Scientist: How does a binder fit a surface where oily side chains sit right beside charged ones? That is the problem posed by this cystatin domain-containing protein from Fagaceae.

The target sequence is: MKALNCFYLLSLLTLSLYATAMGGTGVFLDKGGWQPIRDVKDPFIQTLGWISVTQHNKRTGPPLSFVEVFKADIRKDKGTYYRVDLTAKDRLVSKKYQAIILELEEGLDLMSFTPLGR

The starting 93-residue minibinder is: SEEFRRLAEFALRQAERAEDPEDRDEFMIRYHFFRMIAAREARGLLDEGLAELAREIHRAARGGAPRFSPETRRKMRRYERRLRREYAERLLQ

Predicted starting complex, target first:
Amino acid sequence: MKALNCFYLLSLLTLSLYATAMGGTGVFLDKGGWQPIRDVKDPFIQTLGWISVTQHNKRTGPPLSFVEVFKADIRKDKGTYYRVDLTAKDRLVSKKYQAIILELEEGLDLMSFTPLGR
Amino acid sequence: SEEFRRLAEFALRQAERAEDPEDRDEFMIRYHFFRMIAAREARGLLDEGLAELAREIHRAARGGAPRFSPETRRKMRRYERRLRREYAERLLQ
Repeated sequence: MKALNCFYLLSLLTLSLYATAMGGTGVFLDKGGWQPIRDVKDPFIQTLGWISVTQHNKRTGPPLSFVEVFKADIRKDKGTYYRVDLTAKDRLVSKKYQAIILELEEGLDLMSFTPLGR
Repeated sequence: SEEFRRLAEFALRQAERAEDPEDRDEFMIRYHFFRMIAAREARGLLDEGLAELAREIHRAARGGAPRFSPETRRKMRRYERRLRREYAERLLQ
């Protein structure tokens, strides 16, 4: 992917990936304050899941195939954070993951991407 | 209107056919963008600025090229930031 050839919706994804690759340093707040998102099937929330998997894939291999978000939460505390529980396929096996995403002015930054047991 | 839903499906088909991973990602971004616009339209939340941007993207995409002009990309970034802010505000109310 060429940095000079970034597209702006793609640059949401690309800029966030660049920020993360260049050393994103955010500290997650693990205390309360998460509010459940009622409509997890909202396309915005599903897109957050897709972005999370795409950013994860660029940092690591092998690539995962995004399937769906099935639970999501939002937190506003000196920034806006999303926490999404998603299903993605590792090759042919569906596995569950939790991603935490920070909203920045320039884009979305994947702060963590961890397996949910099983 | 079904226009944005059809644009999303068209973008998905283009992503499925793309051989270059970066082109595939570009088409998937369009797919997700048009789905968000369609959902907002269905809720009566689509404002004139977002509708015009989506139509502008539609006109640019009819040629099948995977890339948009710098002007179009600047407009997309501006409205993307607005969409994120509005969505977060809605969820926290």

Colleague: Every structure and effect on binding here comes from computation, with nothing measured. Each step mutates the baseline, the best binder so far.

Scientist: What's the binding outcome of glutamine in place of Met36, in helix 2?

Colleague: A large predicted improvement, making this the baseline. Glutamine keeps methionine's packing against the target's Pro43 and Phe44, and its amide adds a hydrogen bond to Thr47, which probably explains the gain.

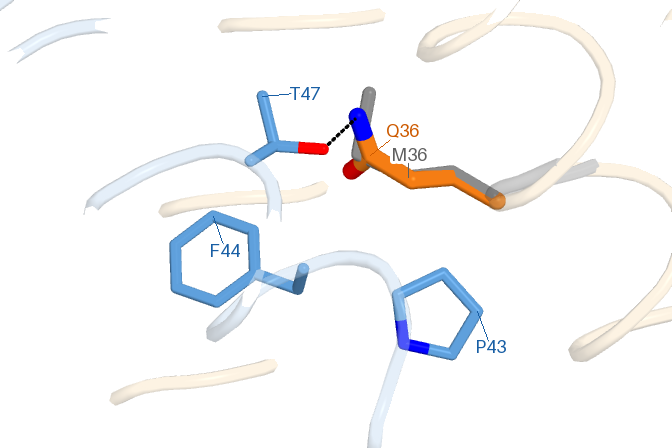
Glutamine (orange) in place of Met36 (gray), with target Pro43, Phe44 and Thr47 (blue). These views use one predicted model apiece and draw its polar contacts as dashes; the discussion ignores those that don't recur across predictions.

Scientist: Is affinity lost with alanine in place of Arg17 and methionine back in place of Gln36?

Colleague: Yes, predicted affinity falls sharply, and no reliable complex emerges. Arg17 has no lasting target contact, so losing glutamine's bond to target Thr47 is the likelier cause.

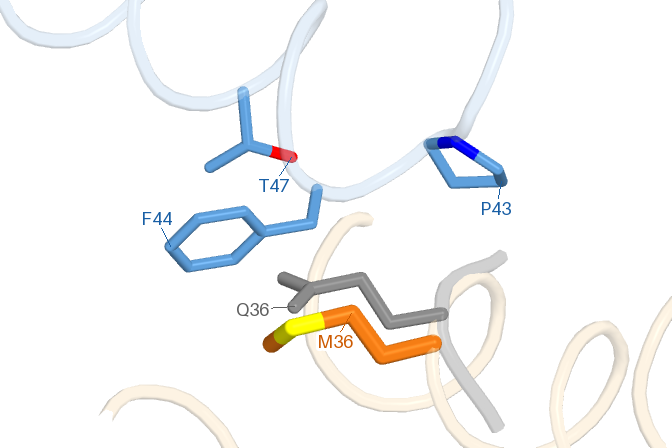
Methionine in place of Gln36, with target Pro43, Phe44 and Thr47.

Scientist: Do asparagine in place of Asp25, phenylalanine in place of Glu89 and isoleucine in place of Leu91 leave binding intact?

Colleague: No, modelled binding is badly impaired. In the baseline, Leu91 in helix 4 rests against target Ile37 and Ile74, Asp25 grazes target Trp50, and Glu89 has no steady partner. The variant's placement is uncertain, leaving the cause open.

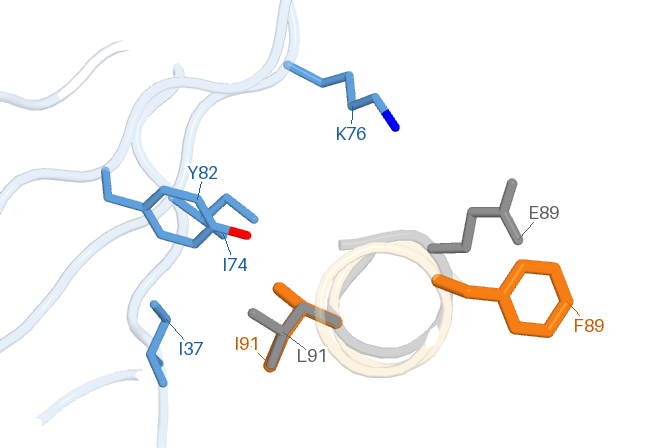
Isoleucine in place of Leu91 and phenylalanine in place of Glu89, with target Ile37 and Ile74.

Scientist: How do lysine in place of Glu26, arginine in place of Met28 and tyrosine in place of His32 alter recognition?

Colleague: Predicted recognition worsens greatly, with no dependable docking. Met28 and His32 ordinarily lie against target Trp50, and His32 hydrogen-bonds to target Thr47. Added charge and bulk may disrupt that patch, though no mutation is isolated.

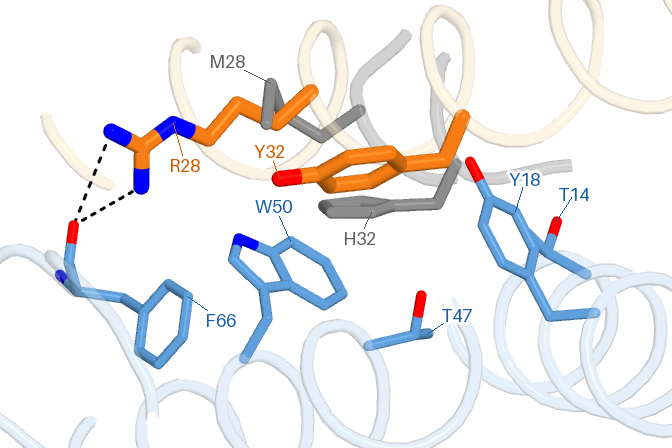
Tyrosine in place of His32 and arginine in place of Met28, with target Thr47 and Trp50.

Scientist: What's the verdict on leucine in place of Met76, with isoleucine in place of both Leu83 and Leu91?

Colleague: Unfavorable: much weaker predicted binding, and an uncertain arrangement. Of these three, only Leu91 steadily touches the target, at Ile37 and Ile74. Isoleucine's shape may fit poorly there, but the other mutations could contribute.

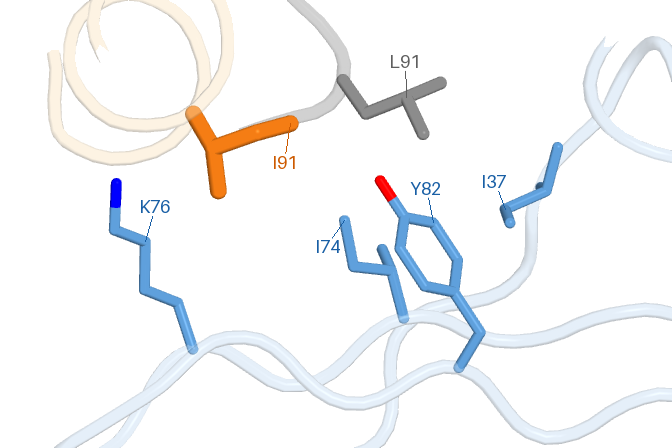
Isoleucine in place of Leu91, overlaid on the baseline pose, with target Ile37 and Ile74.

Scientist: What comes of phenylalanine in place of Arg84?

Colleague: A large reduction in computed binding, with no convincing complex. This helix 4 arginine packs against target Phe44, Gly107 and Leu108, salt-bridges to Glu103 and hydrogen-bonds to Leu104's backbone. A phenyl ring can supply neither polar interaction, which likely explains the loss.

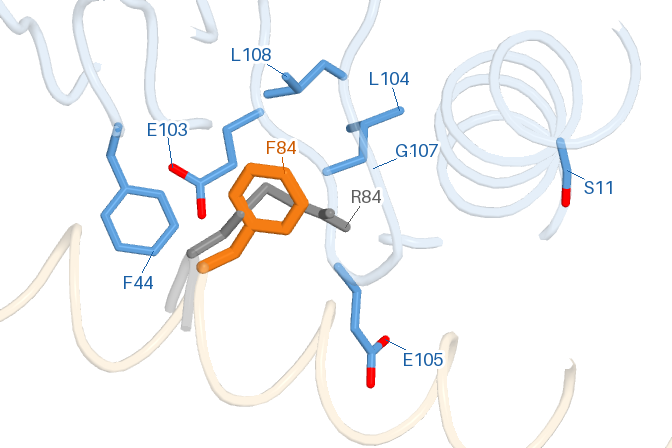
Phenylalanine in place of Arg84, with target Phe44, Glu103 and Leu104.

Scientist: Does methionine in place of Arg35 cost affinity?

Colleague: No, predicted affinity rises, and Met35 joins the baseline. Both side chains reach from helix 2 to target Pro43; an uncharged, oily one plausibly suits that nonpolar ring better.

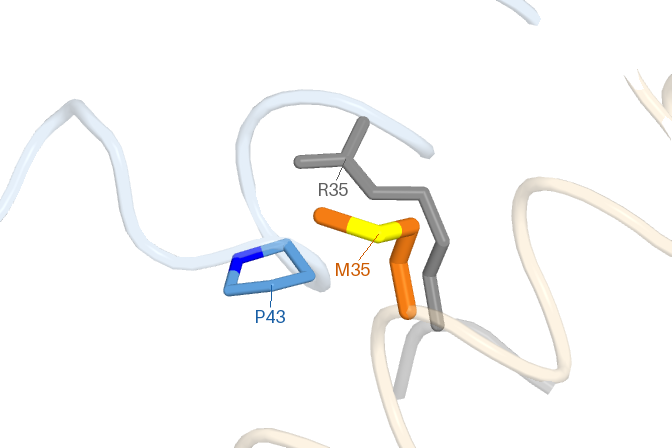
Methionine in place of Arg35, with target Pro43.

Scientist: Is binding intact with leucine in place of Phe4, glutamate in place of Asp25 and serine in place of Leu92?

Colleague: No, it is predicted to weaken, and the binder shifts. The longer Glu25 gains packing against target Trp50 and a salt bridge to Lys58, while position 4 stays unengaged. Ser92 trades packing against target Ile74 and Lys76 for a hydrogen bond to that lysine, possibly outweighing those gains.

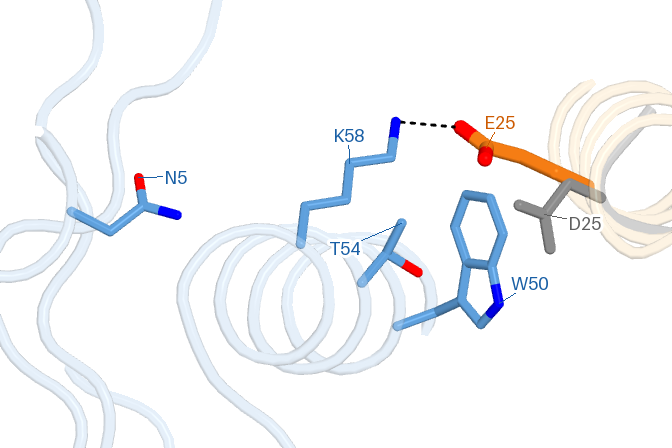
Glutamate in place of Asp25, with target Trp50 and Lys58.

Scientist: How does recognition respond to leucine in place of Pro21, asparagine in place of Arg84 and lysine in place of Arg85?

Colleague: It is far worse in the model. The binder moves, and the short, neutral Asn84 merely brushes target Leu12, giving up arginine's packing and its bridge to target Glu103. Binder Leu91 also leaves target Ile74. New polar contacts elsewhere apparently cannot compensate.

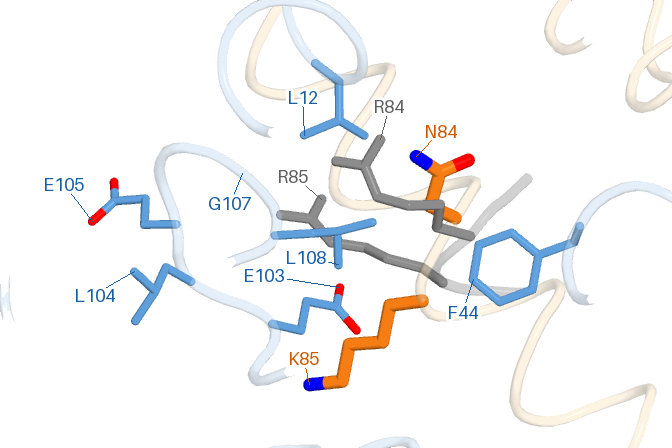
Asparagine in place of Arg84 and lysine in place of Arg85, with target Leu12, Phe44 and Glu103.

Scientist: And the verdict on valine in place of Glu22, serine in place of Arg77 and glycine in place of Tyr87?

Colleague: Unfavorable: binding is expected to be much weaker. Glycine removes the ring lying against target Asp42, Phe44 and Ile45, and may loosen helix 4. The binder shifts, and its Arg84 loses target Glu103. The other two positions contribute little contact, making Gly87 the main suspect.

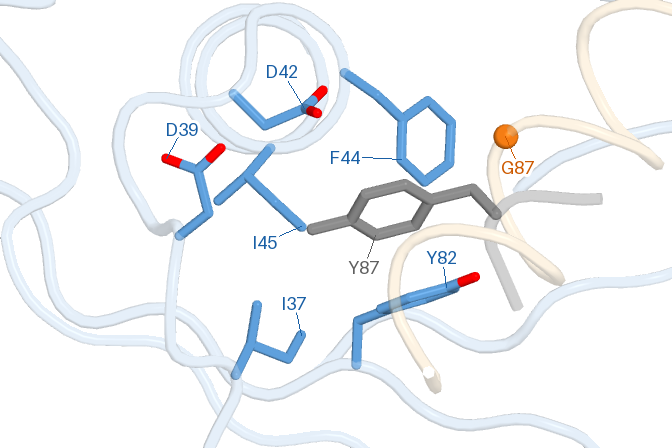
Glycine in place of Tyr87, with target Asp42, Phe44 and Ile45.

Scientist: What's the outcome of lysine in place of Arg81?

Colleague: No meaningful shift in predicted binding, so Arg81 stays. Lysine forms a salt bridge with target Glu105, which arginine only skims here. The cost of pulling water off the charges may cancel the benefit.

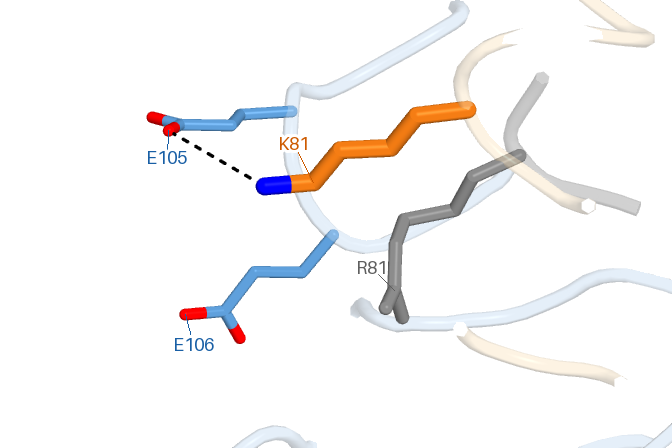
Lysine in place of Arg81, with target Glu105 and Glu106.

Scientist: Does affinity drop with aspartate in place of Glu26, isoleucine in place of Leu83 and valine in place of Leu91?

Colleague: No, computed affinity increases, and all three enter the baseline. As the binder shifts, Ile83 gains nonpolar contact with target Phe44. The smaller Val91 leaves target Ile37 but keeps Ile74, and its backbone hydrogen-bonds to target Gln35. Asp26 has no steady partner, though the credit cannot be divided.

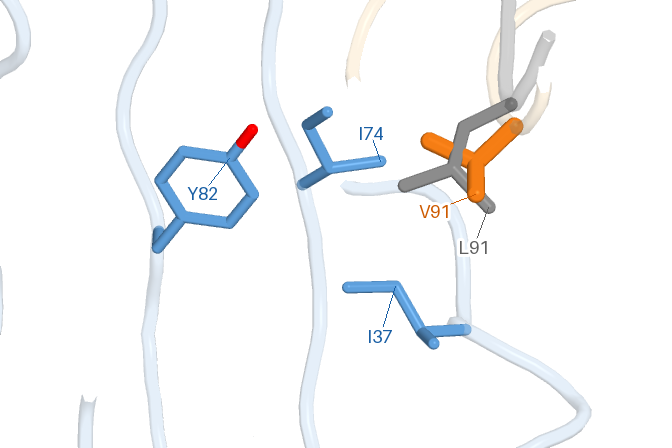
Valine in place of Leu91, with target Ile37, Ile74 and Tyr82.

Scientist: Do tyrosine in place of Asp26, valine in place of Ile29 and valine in place of Arg84 preserve binding?

Colleague: No, predicted binding suffers severely, and the placement becomes unreliable. Valine cannot reproduce Arg84's bridge to target Glu103, a likely cause, although trimming Ile29 beside target Trp50 could also matter.

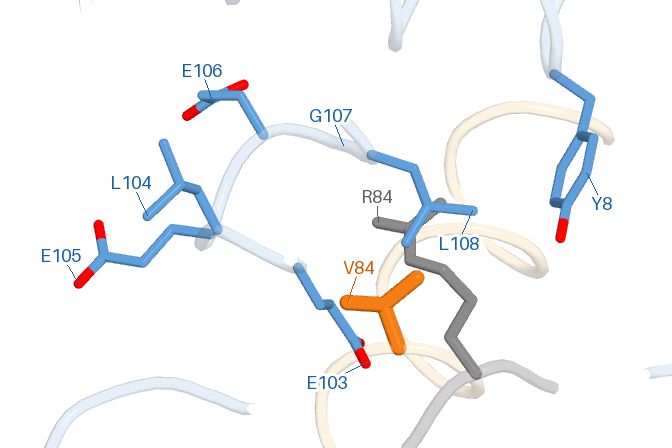
Valine in place of Arg84, overlaid on the baseline pose, with target Glu103, Gly107 and Leu108.

Scientist: How does serine in place of Leu92, alone, alter recognition?

Colleague: Modelled recognition worsens, and the binder moves. Serine touches and hydrogen-bonds to target Lys76 but loses leucine's contact with target Ile74, suggesting that oily packing is worth more at this end of helix 4.

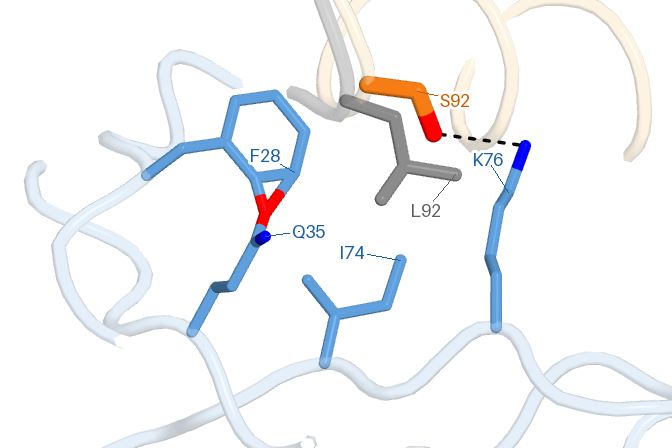
Serine in place of Leu92, with target Ile74 and Lys76.

Scientist: What's the verdict on threonine in place of Ile29 and glutamate in place of Arg82?

Colleague: Favorable: stronger predicted binding, so both carry forward. Their own contacts don't explain it, since Thr29 touches target Trp50 less than isoleucine does and position 82 remains unengaged. An accompanying shift may help, bringing binder Gln36 against target Thr47 and binder Tyr87 against target Asp42.

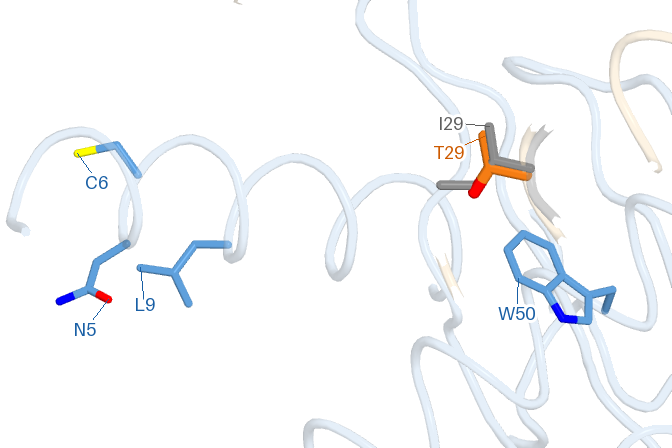
Threonine in place of Ile29, with target Trp50.

Scientist: What follows from valine in place of Thr29, lysine in place of Arg81 and glycine in place of Val91?

Colleague: A reduction in predicted binding. Val29 gains packing against target Phe7 and Trp50, but in the shifted complex Lys81 lacks the bridge that Arg81 now makes to target Glu105, and Gly91 scarcely reaches target Ile74. Either loss could matter.

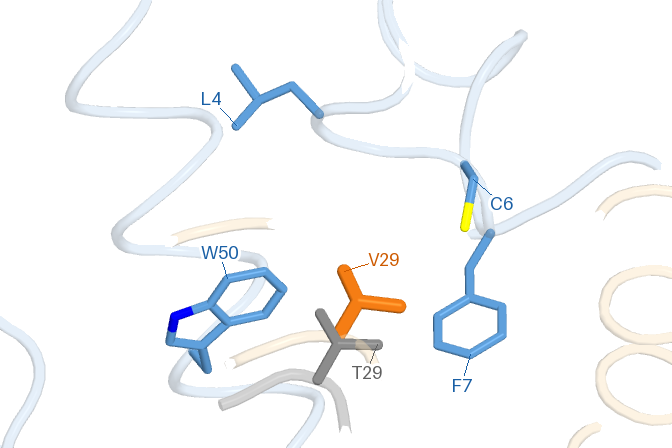
Valine in place of Thr29, with target Phe7 and Trp50.

Scientist: Is affinity lost with serine in place of Ala39 and phenylalanine in place of Tyr87?

Colleague: No, predicted affinity is preserved, and the baseline stands. Serine still meets target Pro43. Phenylalanine keeps tyrosine's partners and adds target Ile37, while binder Ile83 loses target Phe44. The ring seems to matter more than its hydroxyl.

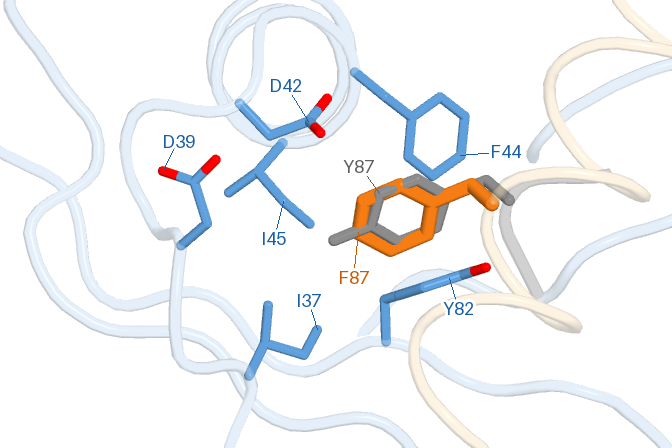
Phenylalanine in place of Tyr87, with target Ile37, Phe44, Ile45 and Tyr82.

Scientist: Does glutamate in place of Ala88 leave binding intact?

Colleague: Yes, essentially untouched in the prediction, so Ala88 stays. Where alanine makes only glancing contacts, glutamate salt-bridges to target Lys76 and hydrogen-bonds to Thr80. Repulsion from the target's nearby Glu103 may offset both.

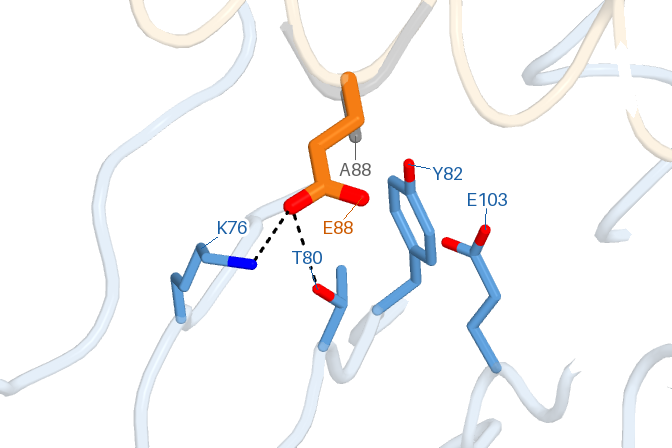
Glutamate in place of Ala88, with the baseline overlaid on the new pose and target Lys76, Thr80 and Glu103.

Scientist: How does alanine in place of Ile83 affect recognition?

Colleague: Predicted recognition worsens. Alanine appears too short to keep isoleucine's contact with target Phe44. The binder also shifts, and its Gln36 loses packing against target Thr47.

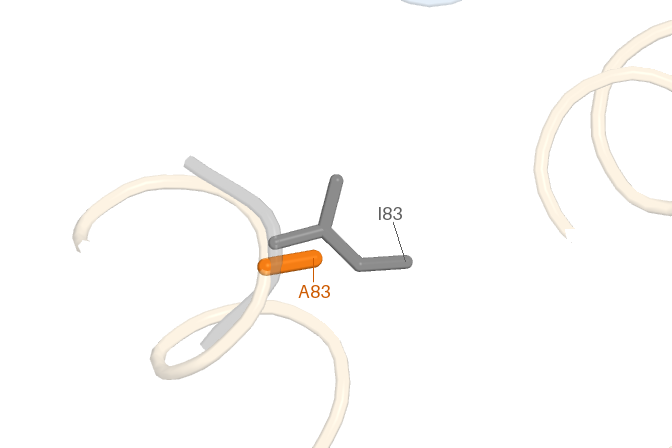
Alanine in place of Ile83, with the baseline overlaid on the new pose.

Scientist: Which design comes out best?

Colleague: The one carrying Asp26, Thr29, Met35, Gln36, Glu82, Ile83 and Val91. It has a confidently modelled interface and is predicted to bind far better than the start.

Its sequence is: SEEFRRLAEFALRQAERAEDPEDRDDFMTRYHFFMQIAAREARGLLDEGLAELAREIHRAARGGAPRFSPETRRKMRRYEREIRREYAERVLQ

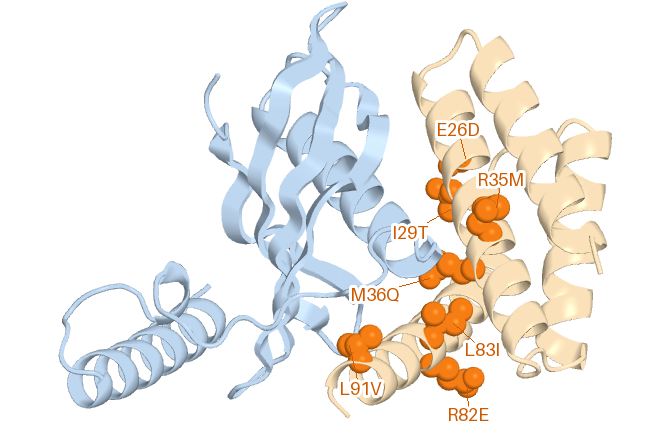
The final complex, with the target pale blue, the binder pale orange and side chains that differ from the start as orange spheres.

Scientist: So what does this target want from a binder?

Colleague: On binder helix 2, the predictions favor methionine at 35 against target Pro43 and glutamine at 36 bonding to target Thr47, with Met28 and His32 retained over target Trp50. On helix 4, they favor arginine at 84 for target Glu103, a bulky aliphatic residue at 83 and an aromatic ring at 87 around target Phe44, and nonpolar side chains at 91 and 92 against target Ile74.

They argue against replacing Arg84, shrinking 83 to alanine or putting serine at 92. Glycine at 87 or 91 and isoleucine at 91 also look unfavorable, though only seen alongside other mutations. Extra salt bridges bring no dependable predicted gain, so preserving the packing comes first.